# Substitutions at the interface of a minibinder for a DUF6883 protein

The target is a DUF6883 domain-containing protein from Sphingomonas.

Target sequence: MARLSGGRLISEAKVTDYLLNPAHAVGRSKAAFFERFGFSVDRPVELLEALLAHPEANAVVDVAESAYGIKSVVQCRLDTPDGRNPCVRSVWFLETGSRLQRLVTAYPFQGG

Starting binder: GEEKKVIEDVKDLYPGLSEKKLKEIYKLYKKFKKRKGLKNIDELYYNPEYSKEFMKEVDEYLKKNQ

Structure prediction before any mutation:
């Protein structure tokens, strides 16, 4: 299975304002999930580092190509502070001509 | 709200687009959302085939509106 290539970038705002934001209309169930496994908006770097490392330990399971870039999905085990390491999908985009993968989103995955 | 989230995601998926084109792609997203019965943009990511389909629609729009 192919691994995600290139460097990785995560906007800190994506973590603090969306993934760990319980008041976010779209992201609050995700915030509850990450908080249940030990992440906290008070320590946003922990989730940043876990998501940056997620593609190193896990394979790309889906790819979508366009003229503007390549969207890649990485699955499964996310290292969590409580050690339960649940299955998560992280979504990355590589702009055409760039070597830097940008995190688009992340979500729990329970499928087979 | 959701518009801000969607525009930020579109910027991640289609870097370098003008604000005008970002707003037009947001309109395409709203039509796609209604057509597929999605609650928000995250449900697009939960179904990779929807994500691929939406990217194709955006590509077609951008080709026609260079």
């Amino acid at each position: 299975m192919a691994r995600l290539s290139g460097g990785r970038l995560i906007s800190e705002a994506k973590v603090t304002d969306y993934l760990l934001n319980p008041a976010h209309a779209v992201g609050r169930s995700k915030a509850a999930f990450f908080e249940r496994f030990g992440f906290s908006v008070d320590r946003p770097v922990e989730l940043l580092e876990a998501l940056l490392a997620h593609p190193e330990a896990n394979a790309v399971v889906d790819v979508a190509e366009s003229a503007y870039g390549i969207k890649s999905v990485v699955q499964c085990r996310l290292d969590t502070p409580d050690g339960r390491n649940p299955c998560v999908r992280s979504v990355w985009f590589l702009e055409t001509g760039s070597r830097l993968q940008r995190l688009v989103t992340a979500y729990p995955f329970q499928g087979g | 709200g959701e518009e801000k989230k969607v525009i930020e995601d579109v910027k991640d998926l289609y870097p370098g687009l003008s604000e005008k084109k970002l707003k037009e792609i947001y309109k395409l997203y709203k039509k796609f959302k209604k057509r597929k019965g999605l609650k928000n943009i995250d449900e697009l990511y939960y179904n990779p085939e929807y994500s691929k389909e939406f990217m194709k629609e955006v590509d077609e729009y951008l080709k026609k509106n260079q």

Every structure and binding effect described here is computed rather than measured.

## Contacts with the target's aromatic residues

Round 1 is Leu62Phe, in binder helix 4, where the leucine rests against target Tyr68. For this variant, predicted binding improves. Phe62 meets the same tyrosine, and a ring may suit that aromatic partner better, although contacts also shift elsewhere, including a new backbone hydrogen bond from binder Gly16 to target Glu95. This variant becomes the working design.

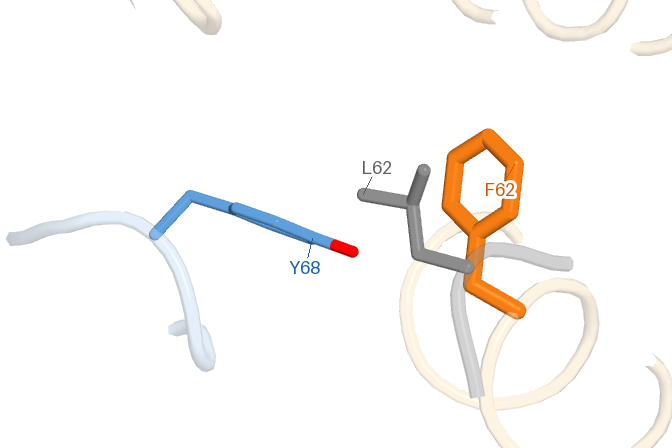
Leu62Phe beside target Tyr68, with the old side chain in gray, the new one in orange and the target in blue. Dashes in these pictures mark polar contacts in a single prediction; the text follows the consensus of the predictions, so the two can differ.

Round 2 tries Leu13Ser/Met55Trp. Binder Leu13, in helix 1, touches target Phe93, while Met55, in helix 4, lies against target Ala64, Ser66 and Lys71. Relative to the working design, the pair is predicted to be very detrimental and is dropped. No reliable bound arrangement emerges. Serine may give up a hydrophobic contact, or tryptophan may be too bulky.

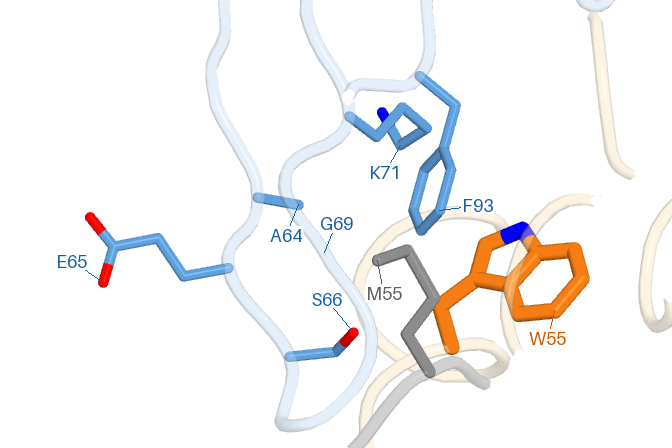
Met55Trp overlaid on the earlier pose, near target Ala64, Ser66, Lys71 and Phe93.

Round 3 is Asp42Asn/Tyr45Lys/Phe62Leu. In binder helix 3, Asp42 hydrogen-bonds to target Tyr18 and forms a salt bridge with target Lys30. Tyr45 covers target Val91, Val104 and Thr105 and has a backbone hydrogen bond to target Tyr107, while Phe62 meets target Tyr68. Put simply, this binder is expected to stick much less tightly. Its placement becomes uncertain, plausibly because a charge pair and aromatic packing disappear together.

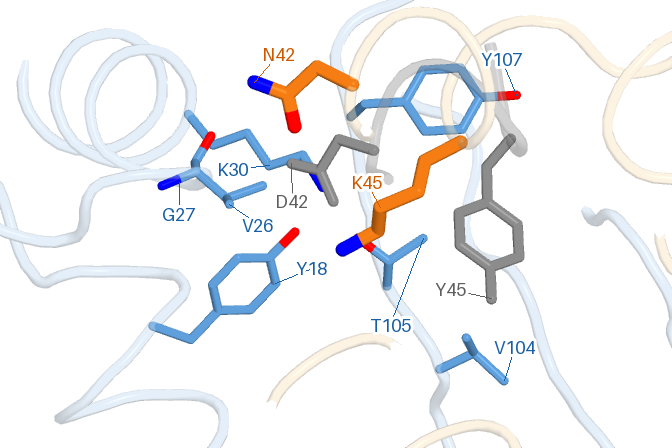
Tyr45Lys and Asp42Asn on the earlier pose, with target Tyr18, Lys30, Val104, Thr105 and Tyr107.

Round 4, Leu13Phe/Gly16Ala/Asp42Asn, alters the binder's contact with target Phe93, the loop glycine bonded to target Glu95, and the partner of target Lys30. For this variant, computed binding deteriorates sharply, leaving no dependable model of the complex. Crowding, a restricted loop backbone or the missing charge could each contribute.

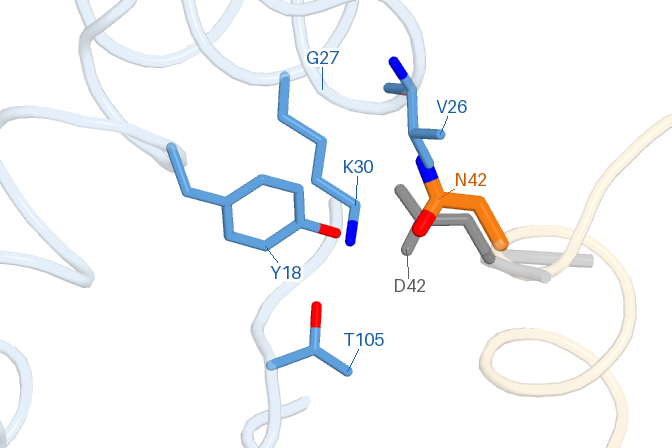
Asp42Asn superimposed on the earlier pose, near target Tyr18, Val26 and Lys30.

Round 5 is Leu13Met/Asn40Gln. Binder Leu13 touches target Phe93, and Asn40, in a binder loop, touches target Val26. The pair is predicted to be detrimental, so the working design still carries only Leu62Phe. The new contacts cannot be assigned. Both substitutions preserve general chemistry, which suggests that shape or flexibility matters at one or both sites.

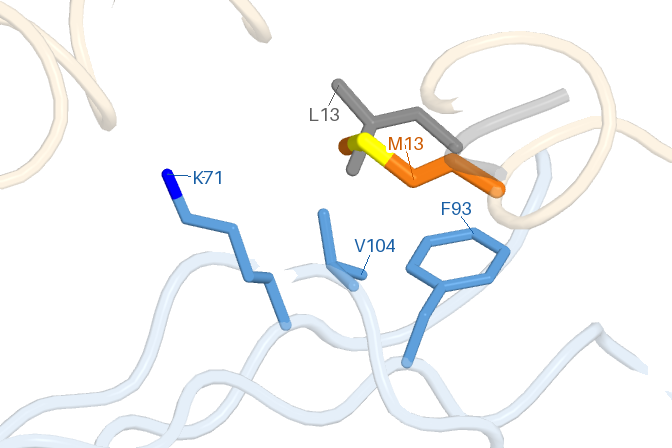
Leu13Met among target Lys71, Phe93 and Val104.

## The face of helix 1

Round 6 tries Lys5Leu/Asp12Ile. Binder Lys5 touches target His24, while Asp12 forms a salt bridge with target Lys14 and contacts target Val104. In short, the pair makes the modelled binder stick much more tightly, and both substitutions join the working design.

Leu5 now nestles against target Tyr18, His24 and Val26, and Ile12 against target Arg102 and Val104. Binder Asp9 takes over the salt bridge to target Lys14, while the binder's Gly16 hydrogen bond is lost. The helix probably gains by burying more nonpolar surface while still supplying an acid for that lysine, though neither substitution can be credited alone.

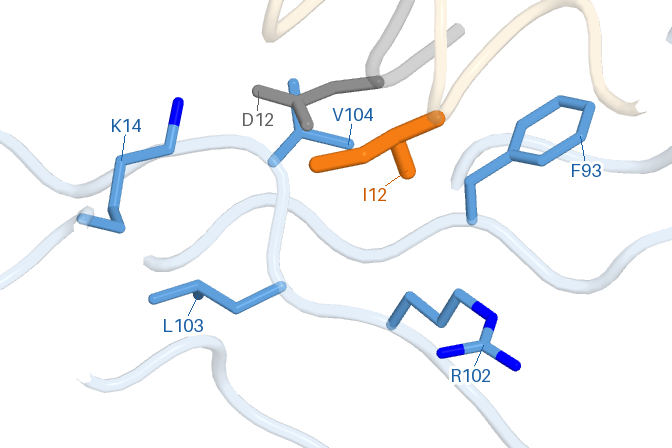
Asp12Ile with target Lys14, Phe93, Arg102, Leu103 and Val104.

Round 7 is Ile12Leu/Leu13Phe/Phe62Ile. Binder Ile12 and Leu13 together cover target Phe93, Arg102 and Val104, while Phe62 now only grazes target Tyr68. For this variant, predicted binding falls steeply, and the binder has no well-defined position. All three replacements are hydrophobic, so the likely problem is steric fit.

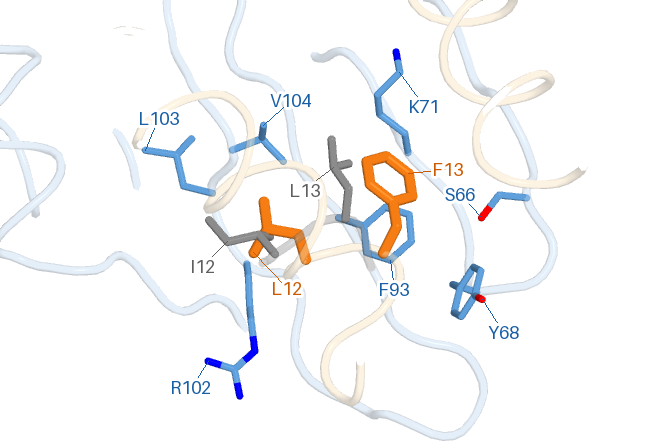
Leu13Phe and Ile12Leu laid over the earlier pose, near target Phe93, Arg102 and Val104.

Round 8 is Leu5Gly/Asp9Val/Tyr46Phe. Binder Leu5 sits against target Tyr18, His24 and Val26, Asp9 pairs with target Lys14, and Tyr46, in helix 3, leans on target Tyr107. Compared with the working design, the set is expected to be highly detrimental and is discarded. There is no trustworthy complex to inspect. Glycine removes packing and tends to destabilize helices, and valine cannot form a salt bridge, so the loss says little about the Tyr46 hydroxyl.

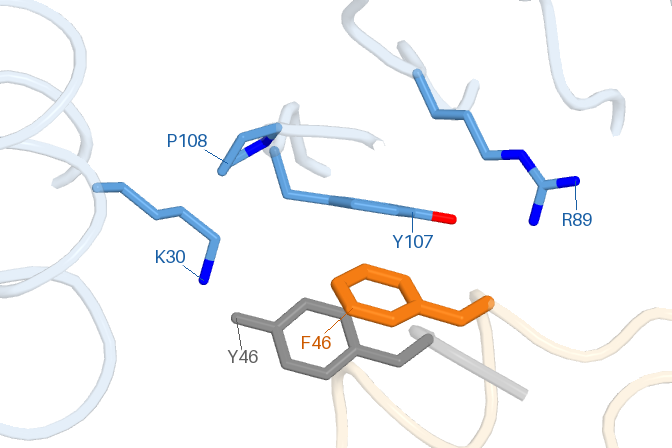
Tyr46Phe beside target Lys30, Arg89, Tyr107 and Pro108.

## Helices 3 and 4 along the target's strands

Round 9 tries Asn40His/Tyr45Phe/Lys52Asn. Binder Asn40 touches target Val26, and Tyr45 lies on target Val104, Thr105 and Tyr107. Lys52, in helix 4, forms a salt bridge with target Asp62 and touches target Ala64. Put simply, the variant is predicted to hold less tightly, and it is not kept.

His40 still meets target Val26. Phe45 retains the backbone hydrogen bond to target Tyr107 but stops packing against it, and Asn52 trades the salt bridge for hydrogen bonds to target Asp62 and Lys71. So much survives that the contacts do not clearly explain the decline.

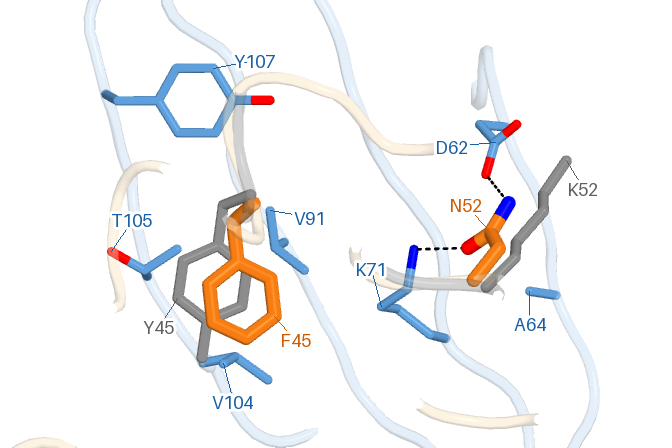
Tyr45Phe and Lys52Asn with target Asp62, Lys71, Val104, Thr105 and Tyr107.

Round 10, Leu5Glu/Lys52Leu, replaces the binder leucine facing target Tyr18, His24 and Val26 and the lysine paired with target Asp62. For this variant, modelled binding deteriorates greatly, with no settled docking position. Placing a carboxylate against a largely nonpolar patch is probably costly, though Leu52 may contribute too.

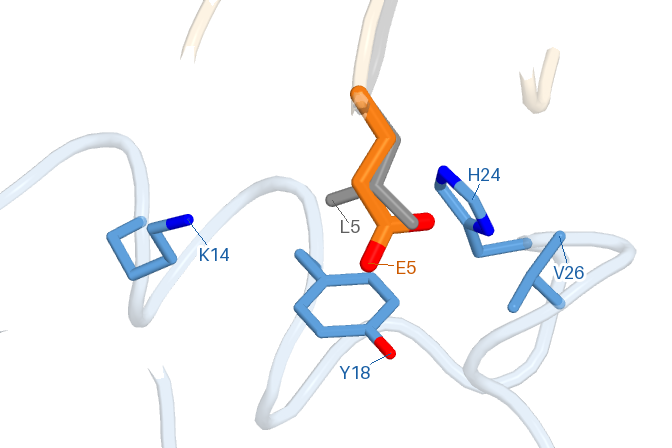
Leu5Glu mapped onto the earlier pose, near target Lys14, Tyr18, His24 and Val26.

Round 11 is Tyr45Arg/Pro48Lys/Met55Ser. Binder Tyr45 covers the target strand around Thr105, Pro48 brushes target Asp62 and Arg89, and Met55 contacts target Ala64 and Lys71. The combination is computed to be strongly detrimental, leaving the round 6 working design in place. The variant cannot be positioned reliably. Losing two substantial packing side chains is a plausible cause, as is adding positive charge near basic target residues.

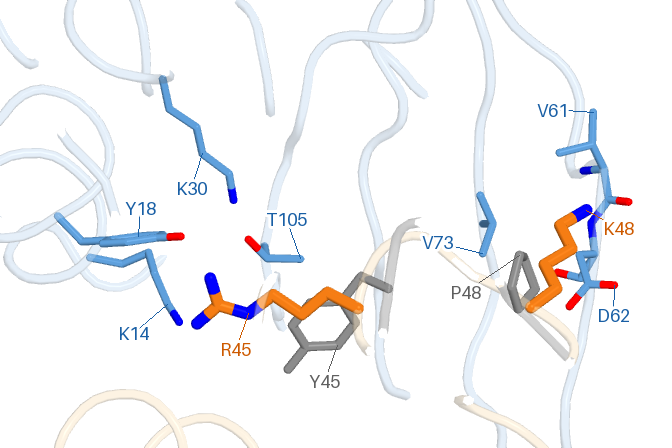
Tyr45Arg and Pro48Lys on the earlier pose, with target Lys14, Tyr18, Lys30, Asp62 and Thr105.

## Helix 1 and the loop that follows it

Round 12 makes the single substitution Pro15Lys, at a binder loop residue resting on target Glu95. In plain terms, this binder is expected to stick far less tightly. A lysine near a glutamate looks attractive, but no credible bound structure results. Proline restricts the backbone and may hold this loop in a shape that fits the target.

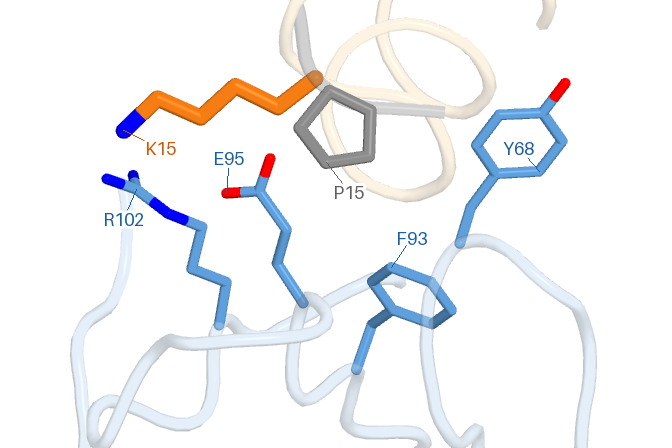
Pro15Lys near target Tyr68, Phe93, Glu95 and Arg102.

Round 13 is Ile12Val/Tyr14Phe/Leu17Ile. Binder Ile12 touches target Arg102 and Val104, and loop residues Tyr14 and Leu17 both touch target Tyr68. For this variant, predicted binding improves, and all three substitutions enter the working design.

Val12 only skims target Phe93, Arg102, Leu103 and Val104, while Phe14 and Ile17 stay on target Tyr68. Binder Pro15 gains contacts with target Tyr68 and Phe93, and binder Lys52 loses its salt bridge. The reshaped side chains may let the loop settle closer to the two target rings.

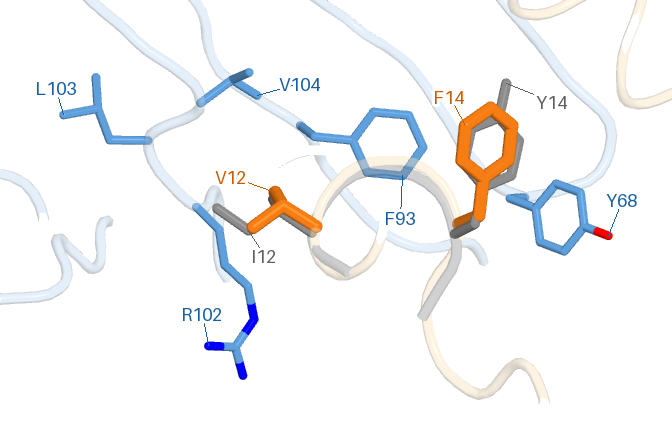
Ile12Val and Tyr14Phe with target Tyr68, Phe93, Arg102, Leu103 and Val104.

Round 14 tries Leu5His/Asp9Gln/Leu13Met. Binder Leu5 occupies the patch around target His24, Asp9 pairs with target Lys14, and Leu13 contacts target Phe93 and Val104. Relative to the working design, the set is predicted to be detrimental and is set aside.

His5 keeps the leucine's partners and adds a hydrogen bond to target His24, and Met13 also keeps its partners. Gln9 touches target Val104 but has no salt bridge, and binder Pro15 shifts from target Tyr68, Phe93 and Glu95 to Arg102. The lost charge pair and altered loop packing may outweigh the new hydrogen bond.

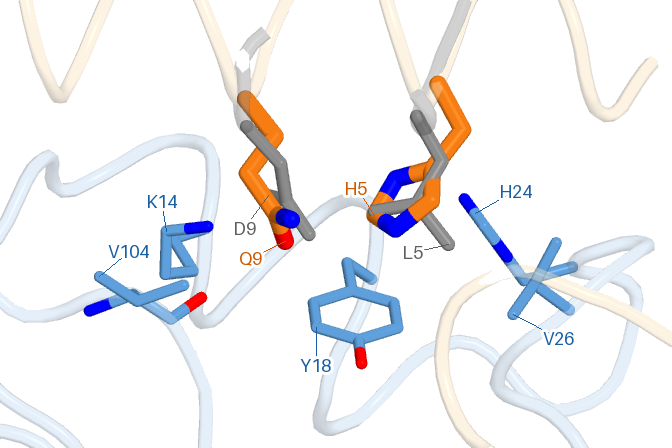
Leu5His and Asp9Gln beside target Lys14, Tyr18, His24, Val26 and Val104.

Round 15 is Leu5Gly/Pro15Leu. Binder Leu5 meets target Tyr18, His24 and Val26, and Pro15 meets target Tyr68, Phe93 and Glu95. Simply put, the computed grip on the target becomes much weaker. The binding geometry is unresolved, perhaps because the helix loses an anchor while the loop loses rigidity.

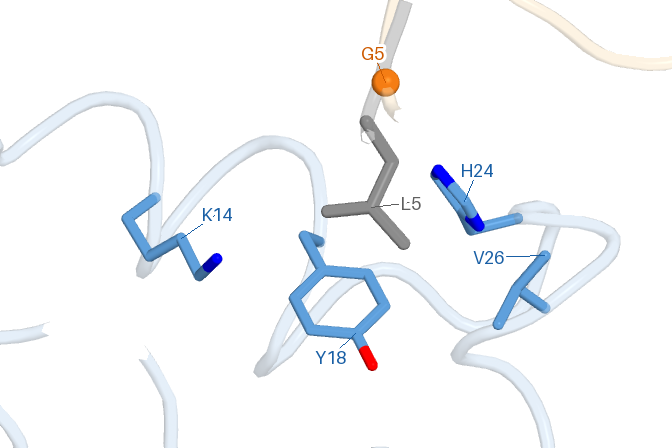
Leu5Gly overlaid on the earlier pose, with target Lys14, Tyr18, His24 and Val26.

Round 16, Asp9Trp/Tyr46Met/Lys52Tyr, changes binder residues that contact target Lys14, Tyr107 and Ala64, respectively. For this variant, expected binding deteriorates severely, and no convincing interface remains. The loss of a salt bridge and an aromatic contact could be responsible, as could the bulk of two new aromatic side chains.

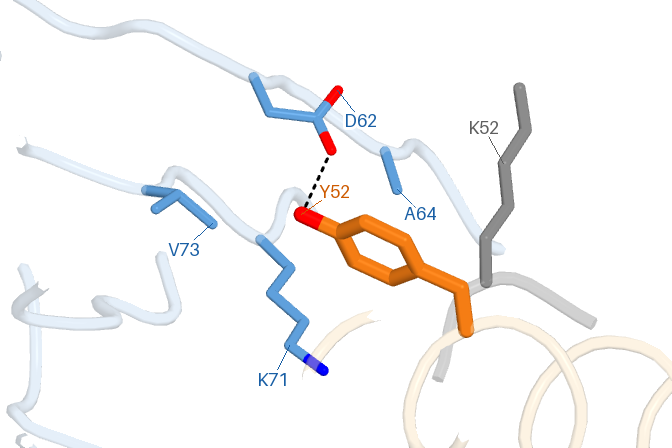
Lys52Tyr near target Asp62, Ala64, Lys71 and Val73.

Round 17 is Gly1Pro/Pro15Asn. The binder's terminal Gly1 hardly reaches target His24, whereas Pro15 lies against target Tyr68, Phe93 and Glu95. The pair is predicted to be very harmful to binding and yields no clear placement. Given round 12, losing Pro15 is the likelier cause, although Gly1Pro is not tested separately.

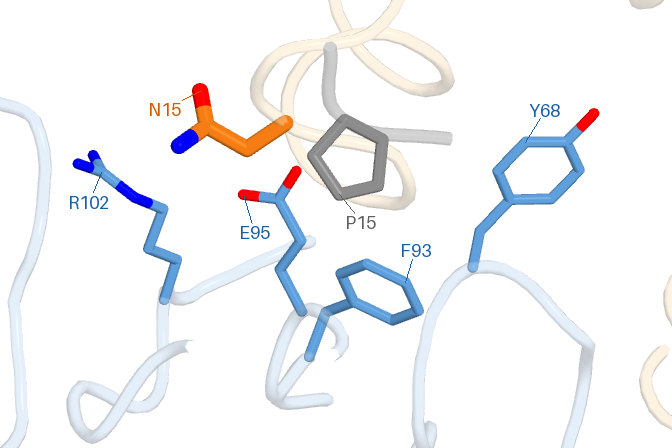
Pro15Asn with target Tyr68, Phe93, Glu95 and Arg102.

Round 18, Phe14Tyr, restores a hydroxyl to the binder ring that touches target Tyr68. Put simply, the binder is predicted to stick far less tightly, so Phe14 stays. With no reliable complex, contacts cannot explain the drop. Earlier working designs accommodate Tyr14, so the hydroxyl may be especially awkward once Val12 and Ile17 are present.

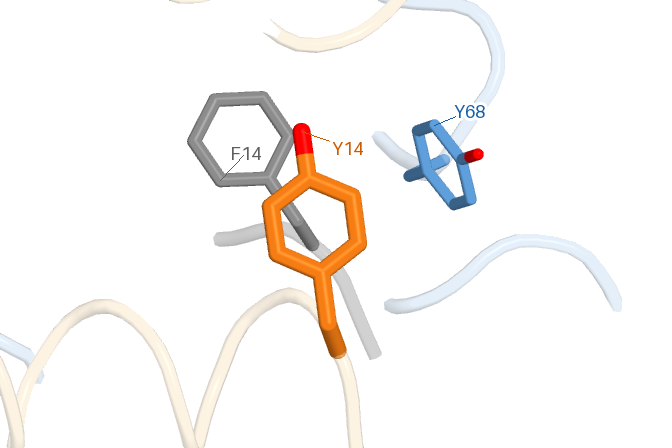
Phe14Tyr next to target Tyr68.

## The interface as a whole

The best design is the one from round 13, with predicted binding far better than that of the starting binder. It carries Lys5Leu/Asp12Val/Tyr14Phe/Leu17Ile/Leu62Phe.

Final binder: GEEKLVIEDVKVLFPGISEKKLKEIYKLYKKFKKRKGLKNIDELYYNPEYSKEFMKEVDEYFKKNQ

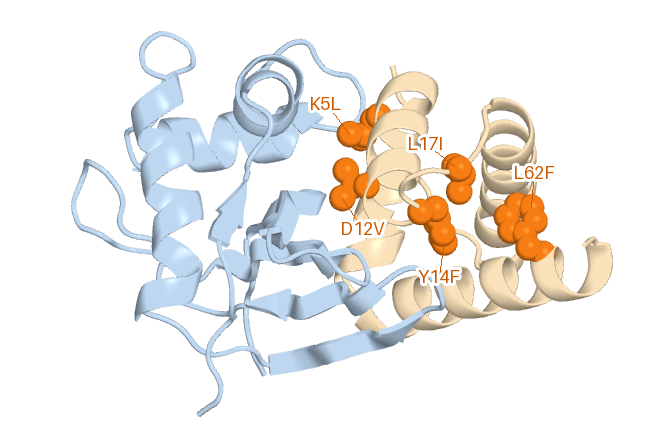
The final complex, with the target in pale blue, the binder in pale orange and side chains that differ from the start as orange spheres.

On binder helix 1, the predictions favor moderately sized aliphatic side chains: Leu5 against target Tyr18, His24 and Val26, Leu13 against target Phe93 and Val104, and valine or isoleucine at position 12. An acid, Asp9 here, supplies the partner for target Lys14.

Around target Tyr68 and Phe93, they favor a nonpolar binder loop containing Phe14, Pro15 and Ile17. Single substitutions support Phe14 and Pro15, and also Phe62 in helix 4, although its direct contact fades in later designs. The other preferences rest on combined substitutions and are less certain.

On helices 3 and 4, the favored designs keep Asp42 for target Tyr18 and Lys30, Tyr45 and Tyr46 along the target strand from Val104 to Tyr107, and Met55 against target Ala64, Ser66 and Lys71.

The predictions argue against glycine or charge at binder position 5, basic residues at 45, and removing the acids at 9 and 42. They also disfavor replacing Leu13 or Pro15, or returning the hydroxyl to position 14 in the final loop.